The target was an HMA (heavy-metal-associated) domain-containing protein from Heyndrickxia, possibly represented here by just one domain.

Target sequence: MENMTVYAKNATDPSQIQLIEHELKKMDGIERVLSDTNDGEIKIEFNPGQLTQREIITKMEELNVHLILEE

Starting design, a 91-residue helical minibinder: SRARELQERLEAAANDPVEFRRVLRELGRVVVRVADGYQDEARRHFRRMERKVRGLSSTDALLDAATEVAIGTAKILHKAAKRRAARAANQ

The target's site included a helical patch (Gln53, Arg54, Ile57), strand residues Met4 and Tyr7, the loop residue Asp39, and a tail beginning around Leu67. The binder met it mainly through helix 4, with help from its own N-terminal end.

All structures and outcomes below came from models, and none was checked by experiment. Each mutant carried swaps in the binder and was compared with the parent sequence, meaning the best design up to that point.

## Mutant 1: positions 7 and 9

Gln7→Met and Arg9→Gln both lay in helix 1. Gln7 had rested against the target's Ile68, while Arg9 had no stable partner.

Predicted affinity rose, and this became the parent sequence. Met7 packed on the target's Leu69, a plausible match of hydrophobic side chains, and Gln9 stayed free. The binder's Ser1 gained hydrogen bonds to the target's Glu70 and Glu71, and its Arg4 formed a salt bridge with Glu70. Neither swap could be credited alone.

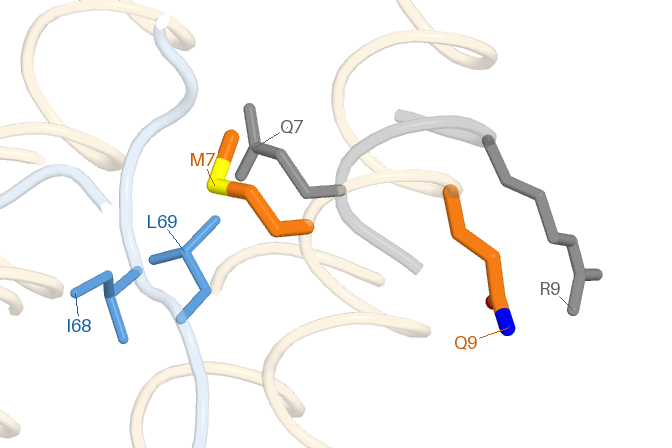
Gln7→Met and Arg9→Gln are shown with target Ile68 and Leu69, with old side chains gray, new ones orange and target residues blue. Here and below, any dashes link polar atoms that lie close in one sampled model; the description keeps to bonds found in a majority of the models.

## Mutant 2: positions 75 and 77

Lys75→Tyr and Leu77→Tyr put aromatic rings on helix 4. Lys75 had touched the target's Thr5 and Tyr7, and Leu77 its Leu69.

Predicted affinity held level, so the parent stayed. Tyr75 kept only Tyr7, whereas Tyr77 reached from Leu69 to the target's Glu70 and Glu71. Gains and losses may have cancelled.

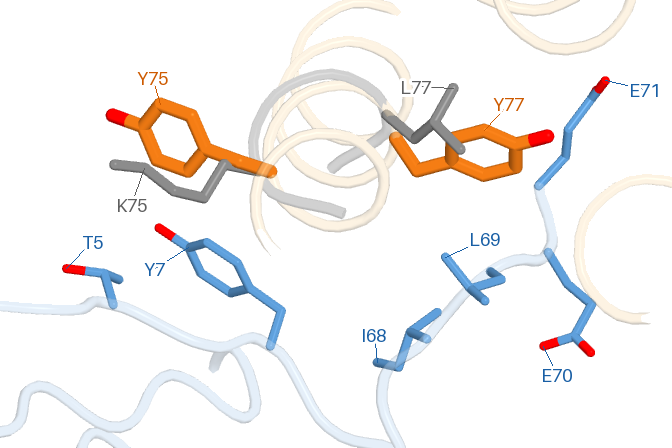
Lys75→Tyr and Leu77→Tyr appear with target Thr5, Tyr7 and Ile68 through Glu71.

## Mutant 3: positions 2 and 74

Arg2→His in helix 1 accompanied Ala74→Arg in helix 4. Arg2 had grazed the target's Glu71, and Ala74 its Tyr7, Ile68 and Leu69.

Predicted affinity fell sharply, and the pair was discarded. No reliable binding pose emerged. A long, charged arginine may not have fitted where alanine sat, although His2 could also have contributed.

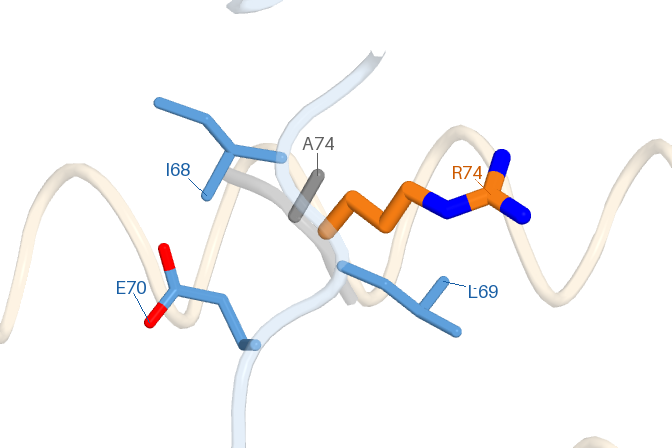
Ala74→Arg is drawn beside target Ile68, Leu69 and Glu70.

## Mutant 4: positions 60 and 67

Asp60→Trp and Thr67→Tyr enlarged residues on helix 4. Asp60 had formed a salt bridge with the target's Arg54, and Thr67 had nestled against its Gln53, Arg54 and Ile57.

A steep fall in predicted affinity left the parent in place. The complex could not be modelled with confidence, perhaps because the rings crowded the target's helix.

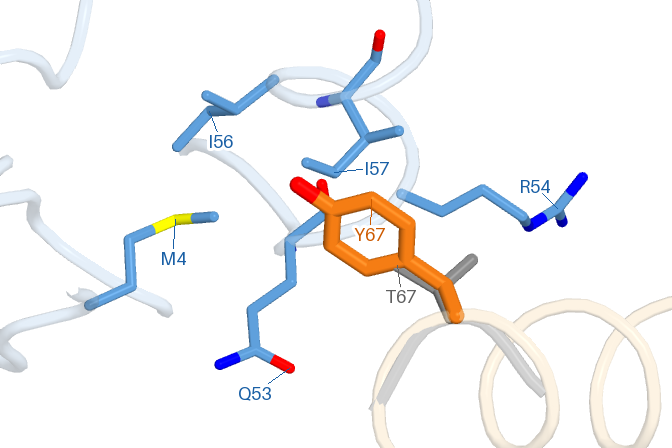
Thr67→Tyr is overlaid on the parent's pose, near target Gln53, Arg54 and Ile57.

## Mutant 5: positions 34 and 68

Val34→Met altered a helix 2 residue lying against the target's Glu71. Glu68→Lys reversed a helix 4 charge that had only brushed the target's Gln53.

The mutant was rejected, with predicted affinity far lower and its pose uncertain. Lys68 might have been repelled by the target's Arg54, next to Gln53, but the old contacts did not settle the cause.

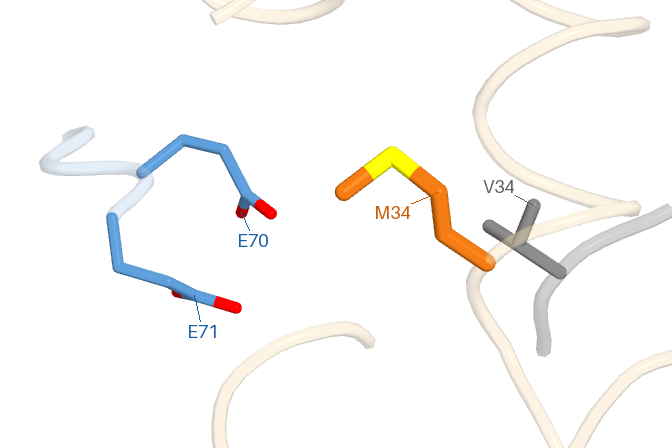
Val34→Met is shown with target Glu70 and Glu71.

## Mutant 6: positions 67 and 77

Thr67→Phe and Leu77→Met were both on helix 4. The threonine had contacted the target's Gln53, Arg54 and Ile57, and the leucine its Leu69.

Predicted affinity plunged, no trustworthy pose remained, and the parent was kept. Position 77 had already accepted tyrosine, so suspicion fell on Phe67. Together with mutant 4, this suggested too little room there for a ring.

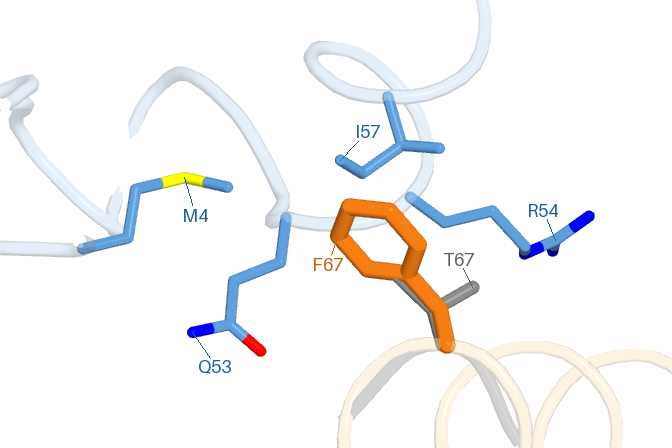
Thr67→Phe is superimposed on the parent's pose, with target Met4, Gln53, Arg54 and Ile57.

## Mutant 7: position 74

Ala74→Ser added a hydroxyl to helix 4, where alanine had made only glancing contact with the target's Tyr7, Ile68 and Leu69.

This raised predicted affinity and gave a new parent sequence. Ser74 packed on the target's Leu67 and hydrogen-bonded to the backbone of its Ile68, although the binder's Ser1 lost its hydrogen bonds to the tail's glutamates. Serine was probably small enough to fit while satisfying an exposed backbone group.

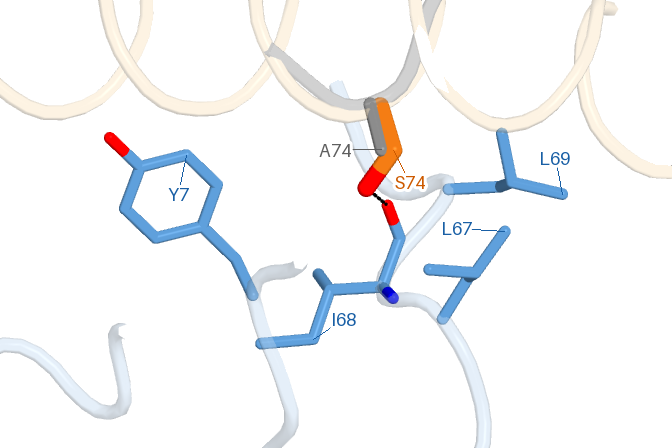
Ala74→Ser sits among target Tyr7, Leu67, Ile68 and Leu69.

## Mutant 8: positions 16 and 30

Asp16→Asn lay in a loop and Val30→His in helix 2. Neither original residue had touched the target consistently.

Predicted affinity rose, and both swaps entered the parent sequence. His30 packed against and hydrogen-bonded to the target's Glu71, which the binder's Ala3 now also touched. Asn16 remained unengaged. Histidine's longer, polar side chain offered the likelier explanation, though losing Asp16's charge could have helped near an acidic target.

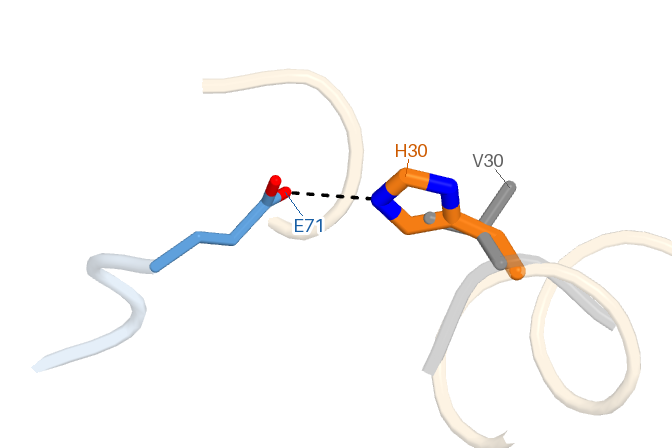
Val30→His is drawn with target Glu71.

## Mutant 9: position 78

His78→Gln replaced a helix 4 residue that had packed on the target's Tyr7 and Asp39 and hydrogen-bonded to the latter.

This swap alone brought a large fall in predicted affinity and was dropped. The model found no dependable pose. Glutamine can also form hydrogen bonds, so histidine's flat, rigid ring probably supplied packing and geometry that a flexible amide could not.

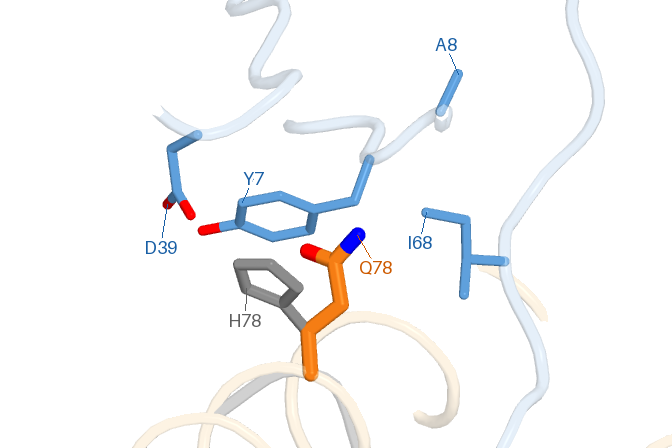
His78→Gln is laid onto the parent's pose, beside target Tyr7 and Asp39.

## Mutant 10: positions 7 and 51

Met7→Asn made a helix 1 contact with the target's Leu69 smaller and polar. Arg51→Glu reversed a helix 3 charge with no regular target contact.

The parent stood, as predicted affinity hardly moved. Asn7 still touched Leu69, and Glu51 found no partner. Contacts around the target's Glu71 were reshuffled, apparently without net benefit.

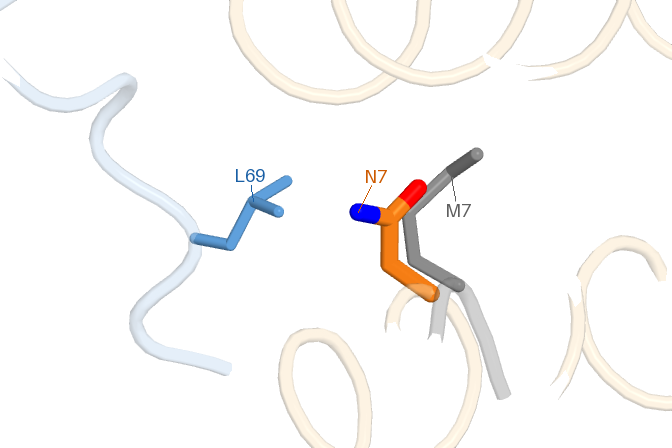
Met7→Asn appears next to target Leu69.

## Mutant 11: position 7

Met7→Asn was now made by itself, again replacing the methionine that lay against the target's Leu69.

Predicted affinity was essentially unchanged, and methionine was retained. Asn7 preserved the contact, while the binder's His30 shifted its hydrogen bond to the backbone of the target's Glu71. A hydrophobic side chain therefore seemed unnecessary at position 7, tempering the reading of mutant 1.

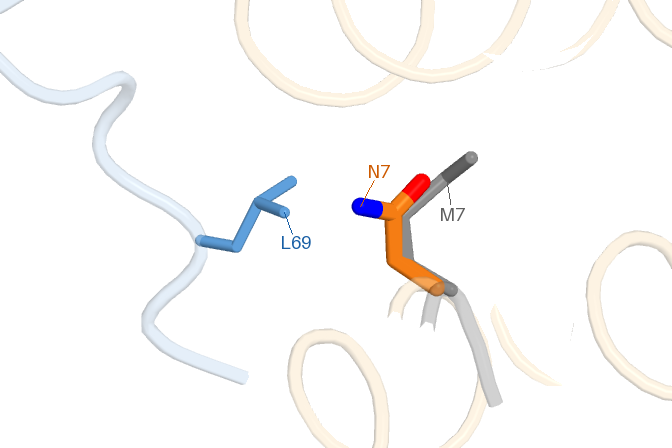
Met7→Asn is shown with target Leu69.

## Mutant 12: positions 7 and 40

Met7→Asn, facing the target's Leu69, was paired with Asp40→Gly in helix 3, where aspartate had no lasting target contact.

With predicted affinity about the same, the parent remained. Asn7 packed on Leu69 and Gly40 stayed off the interface. Glycine tends to destabilize helices, but no cost was evident here.

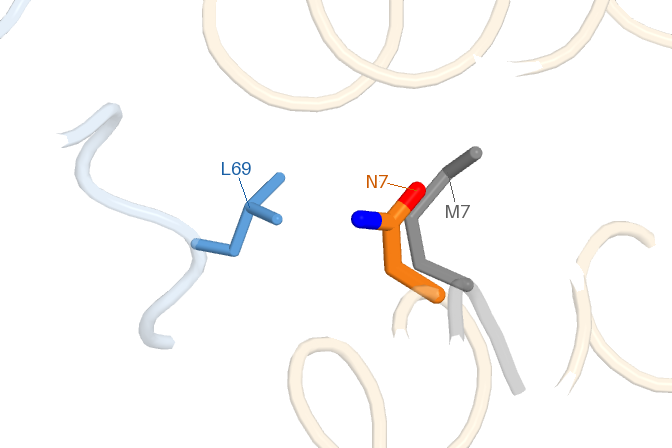
Met7→Asn is pictured against target Leu69.

## Mutant 13: positions 1 and 64

Ser1→Lys changed the binder's N-terminus, which had hydrogen-bonded to the backbone of the target's Leu69 and touched its Glu71. Asp64→Trp removed a helix 4 salt bridge to the target's Arg54.

Predicted affinity fell heavily, leaving no credible pose, and neither swap was kept. Replacing a charge partner with a bulky ring was a plausible cause, though Lys1 could not be cleared.

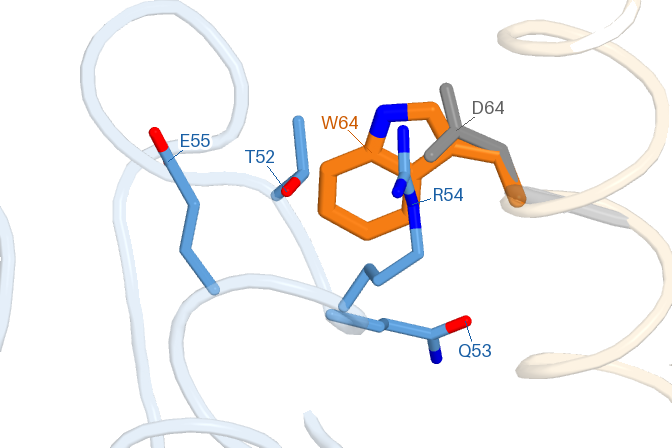
Asp64→Trp is placed on the parent's pose, near target Thr52 through Glu55.

## Mutant 14: positions 4 and 34

Arg4→Asn and Val34→Gly shortened side chains in helices 1 and 2. Arg4 had packed on the target's Leu69 and paired with its Glu70, while Val34 had supported its Glu71.

Predicted affinity fell, so the parent was retained. Asn4 merely skimmed Leu69 and Glu70, Gly34 lost steady contact, and the binder's Ser1 and Arg2 let go of Glu71. Losing both charge pairing and packing probably loosened the hold on the tail.

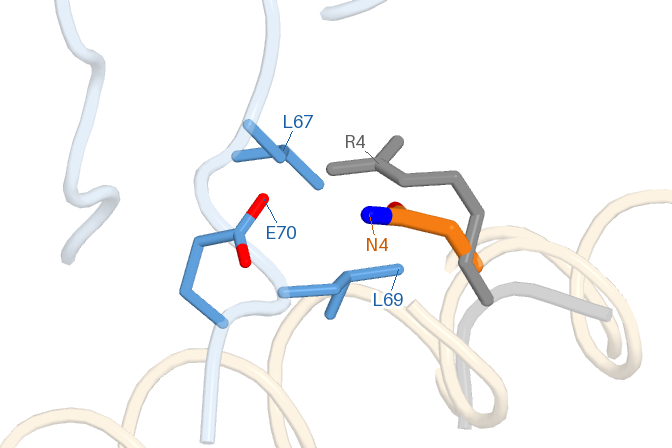
Arg4→Asn is shown with target Leu67, Leu69 and Glu70.

## Mutant 15: positions 60 and 62

Asp60→Thr and Leu62→His lay on helix 4. Asp60 had been salt-bridged to the target's Arg54, and Leu62 had no consistent partner.

No clear change in predicted affinity followed, and the swaps were set aside. Thr60 scarcely reached Arg54, and His62 stayed uninvolved. This salt bridge seemed dispensable, perhaps because the binder's Asp64 still paired with the arginine.

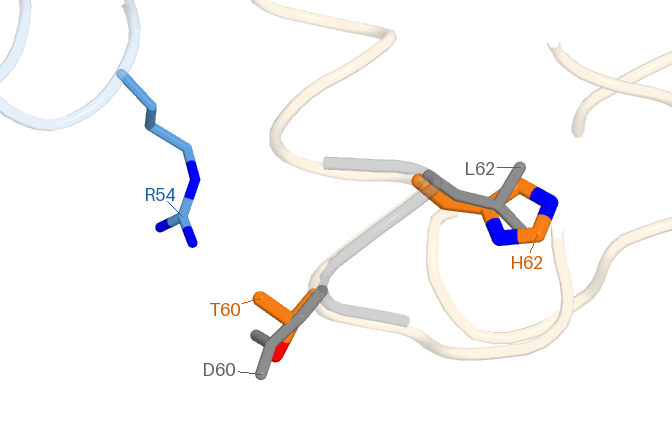
Asp60→Thr and Leu62→His are drawn with target Arg54.

## Mutant 16: positions 34 and 77

Val34→Met in helix 2 and Leu77→Ile in helix 4 replaced residues resting on the target's Glu71 and Leu69, respectively.

Predicted affinity stayed level, as did both contacts, and the parent continued. Each position apparently accepted other hydrophobic shapes. This pointed toward Glu68→Lys as the problem in mutant 5, although the parent had since changed.

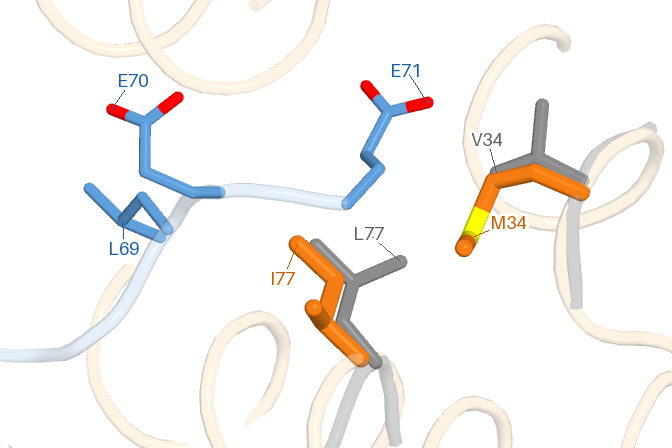
Val34→Met and Leu77→Ile appear with target Leu69, Glu70 and Glu71.

## Mutant 17: positions 73 and 80

Thr73→Ile and Ala80→Val made helix 4 more hydrophobic. Thr73 had touched the target's Leu69, whereas Ala80 had no steady partner.

The parent again stood, with predicted affinity little altered. Ile73 kept the Leu69 contact and Val80 made none. The binder's first residues loosened around the target's Glu71 and gained contacts earlier in the tail, perhaps an even trade.

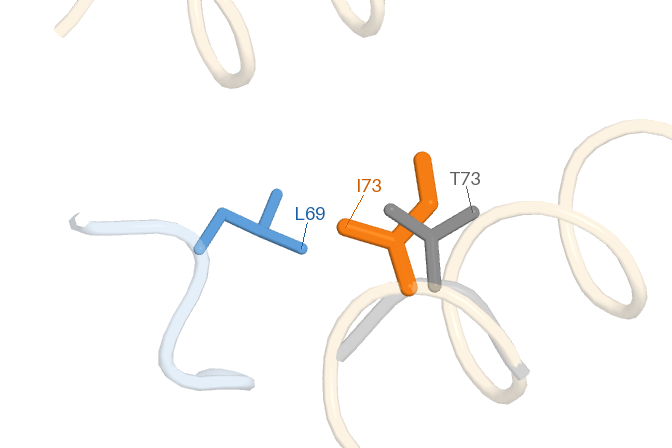
Thr73→Ile is shown beside target Leu69.

## What the predictions favored

The best design was mutant 8, carrying Gln7→Met, Arg9→Gln, Ala74→Ser, Asp16→Asn and Val30→His. Its interface was modelled confidently, and its predicted affinity was far above the starting design's.

Final sequence: SRARELMEQLEAAANNPVEFRRVLRELGRHVVRVADGYQDEARRHFRRMERKVRGLSSTDALLDAATEVAIGTSKILHKAAKRRAARAANQ

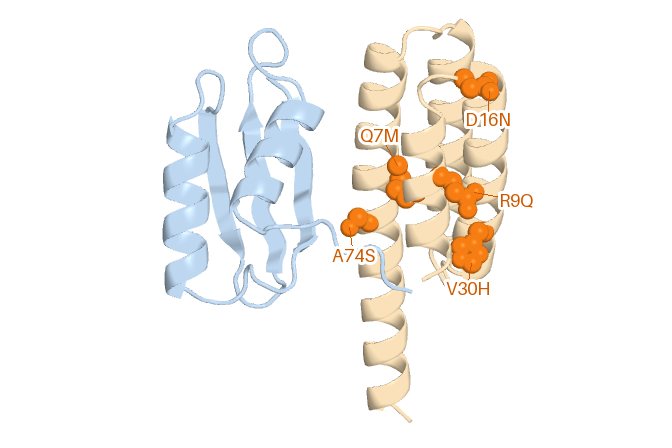
The whole final complex shows the target in pale blue, the binder in pale orange and side chains differing from the start as orange spheres.

Along the binder's helix 4, the predictions favored a compact residue at 67 against the target's helix, serine at 74 for the backbone of its Ile68, and histidine at 78 against its Tyr7 and Asp39. The binder's Asp64, paired with the target's Arg54, seemed more worth keeping than Asp60. Its Ile71 and Lys82 also made contacts but were never varied.

At the target's tail, the models favored binder Arg4 for Glu70, with His30 and a hydrophobic residue at 34 for Glu71. Binder positions 7, 73 and 77, around the target's Leu69, tolerated variety.

The clearest swap to avoid was His78→Gln. Rings at binder positions 64 or 67, arginine at 74, lysine at 68 and shortened side chains at 4 and 34 also accompanied lower predicted affinity, though each was tested only alongside another swap.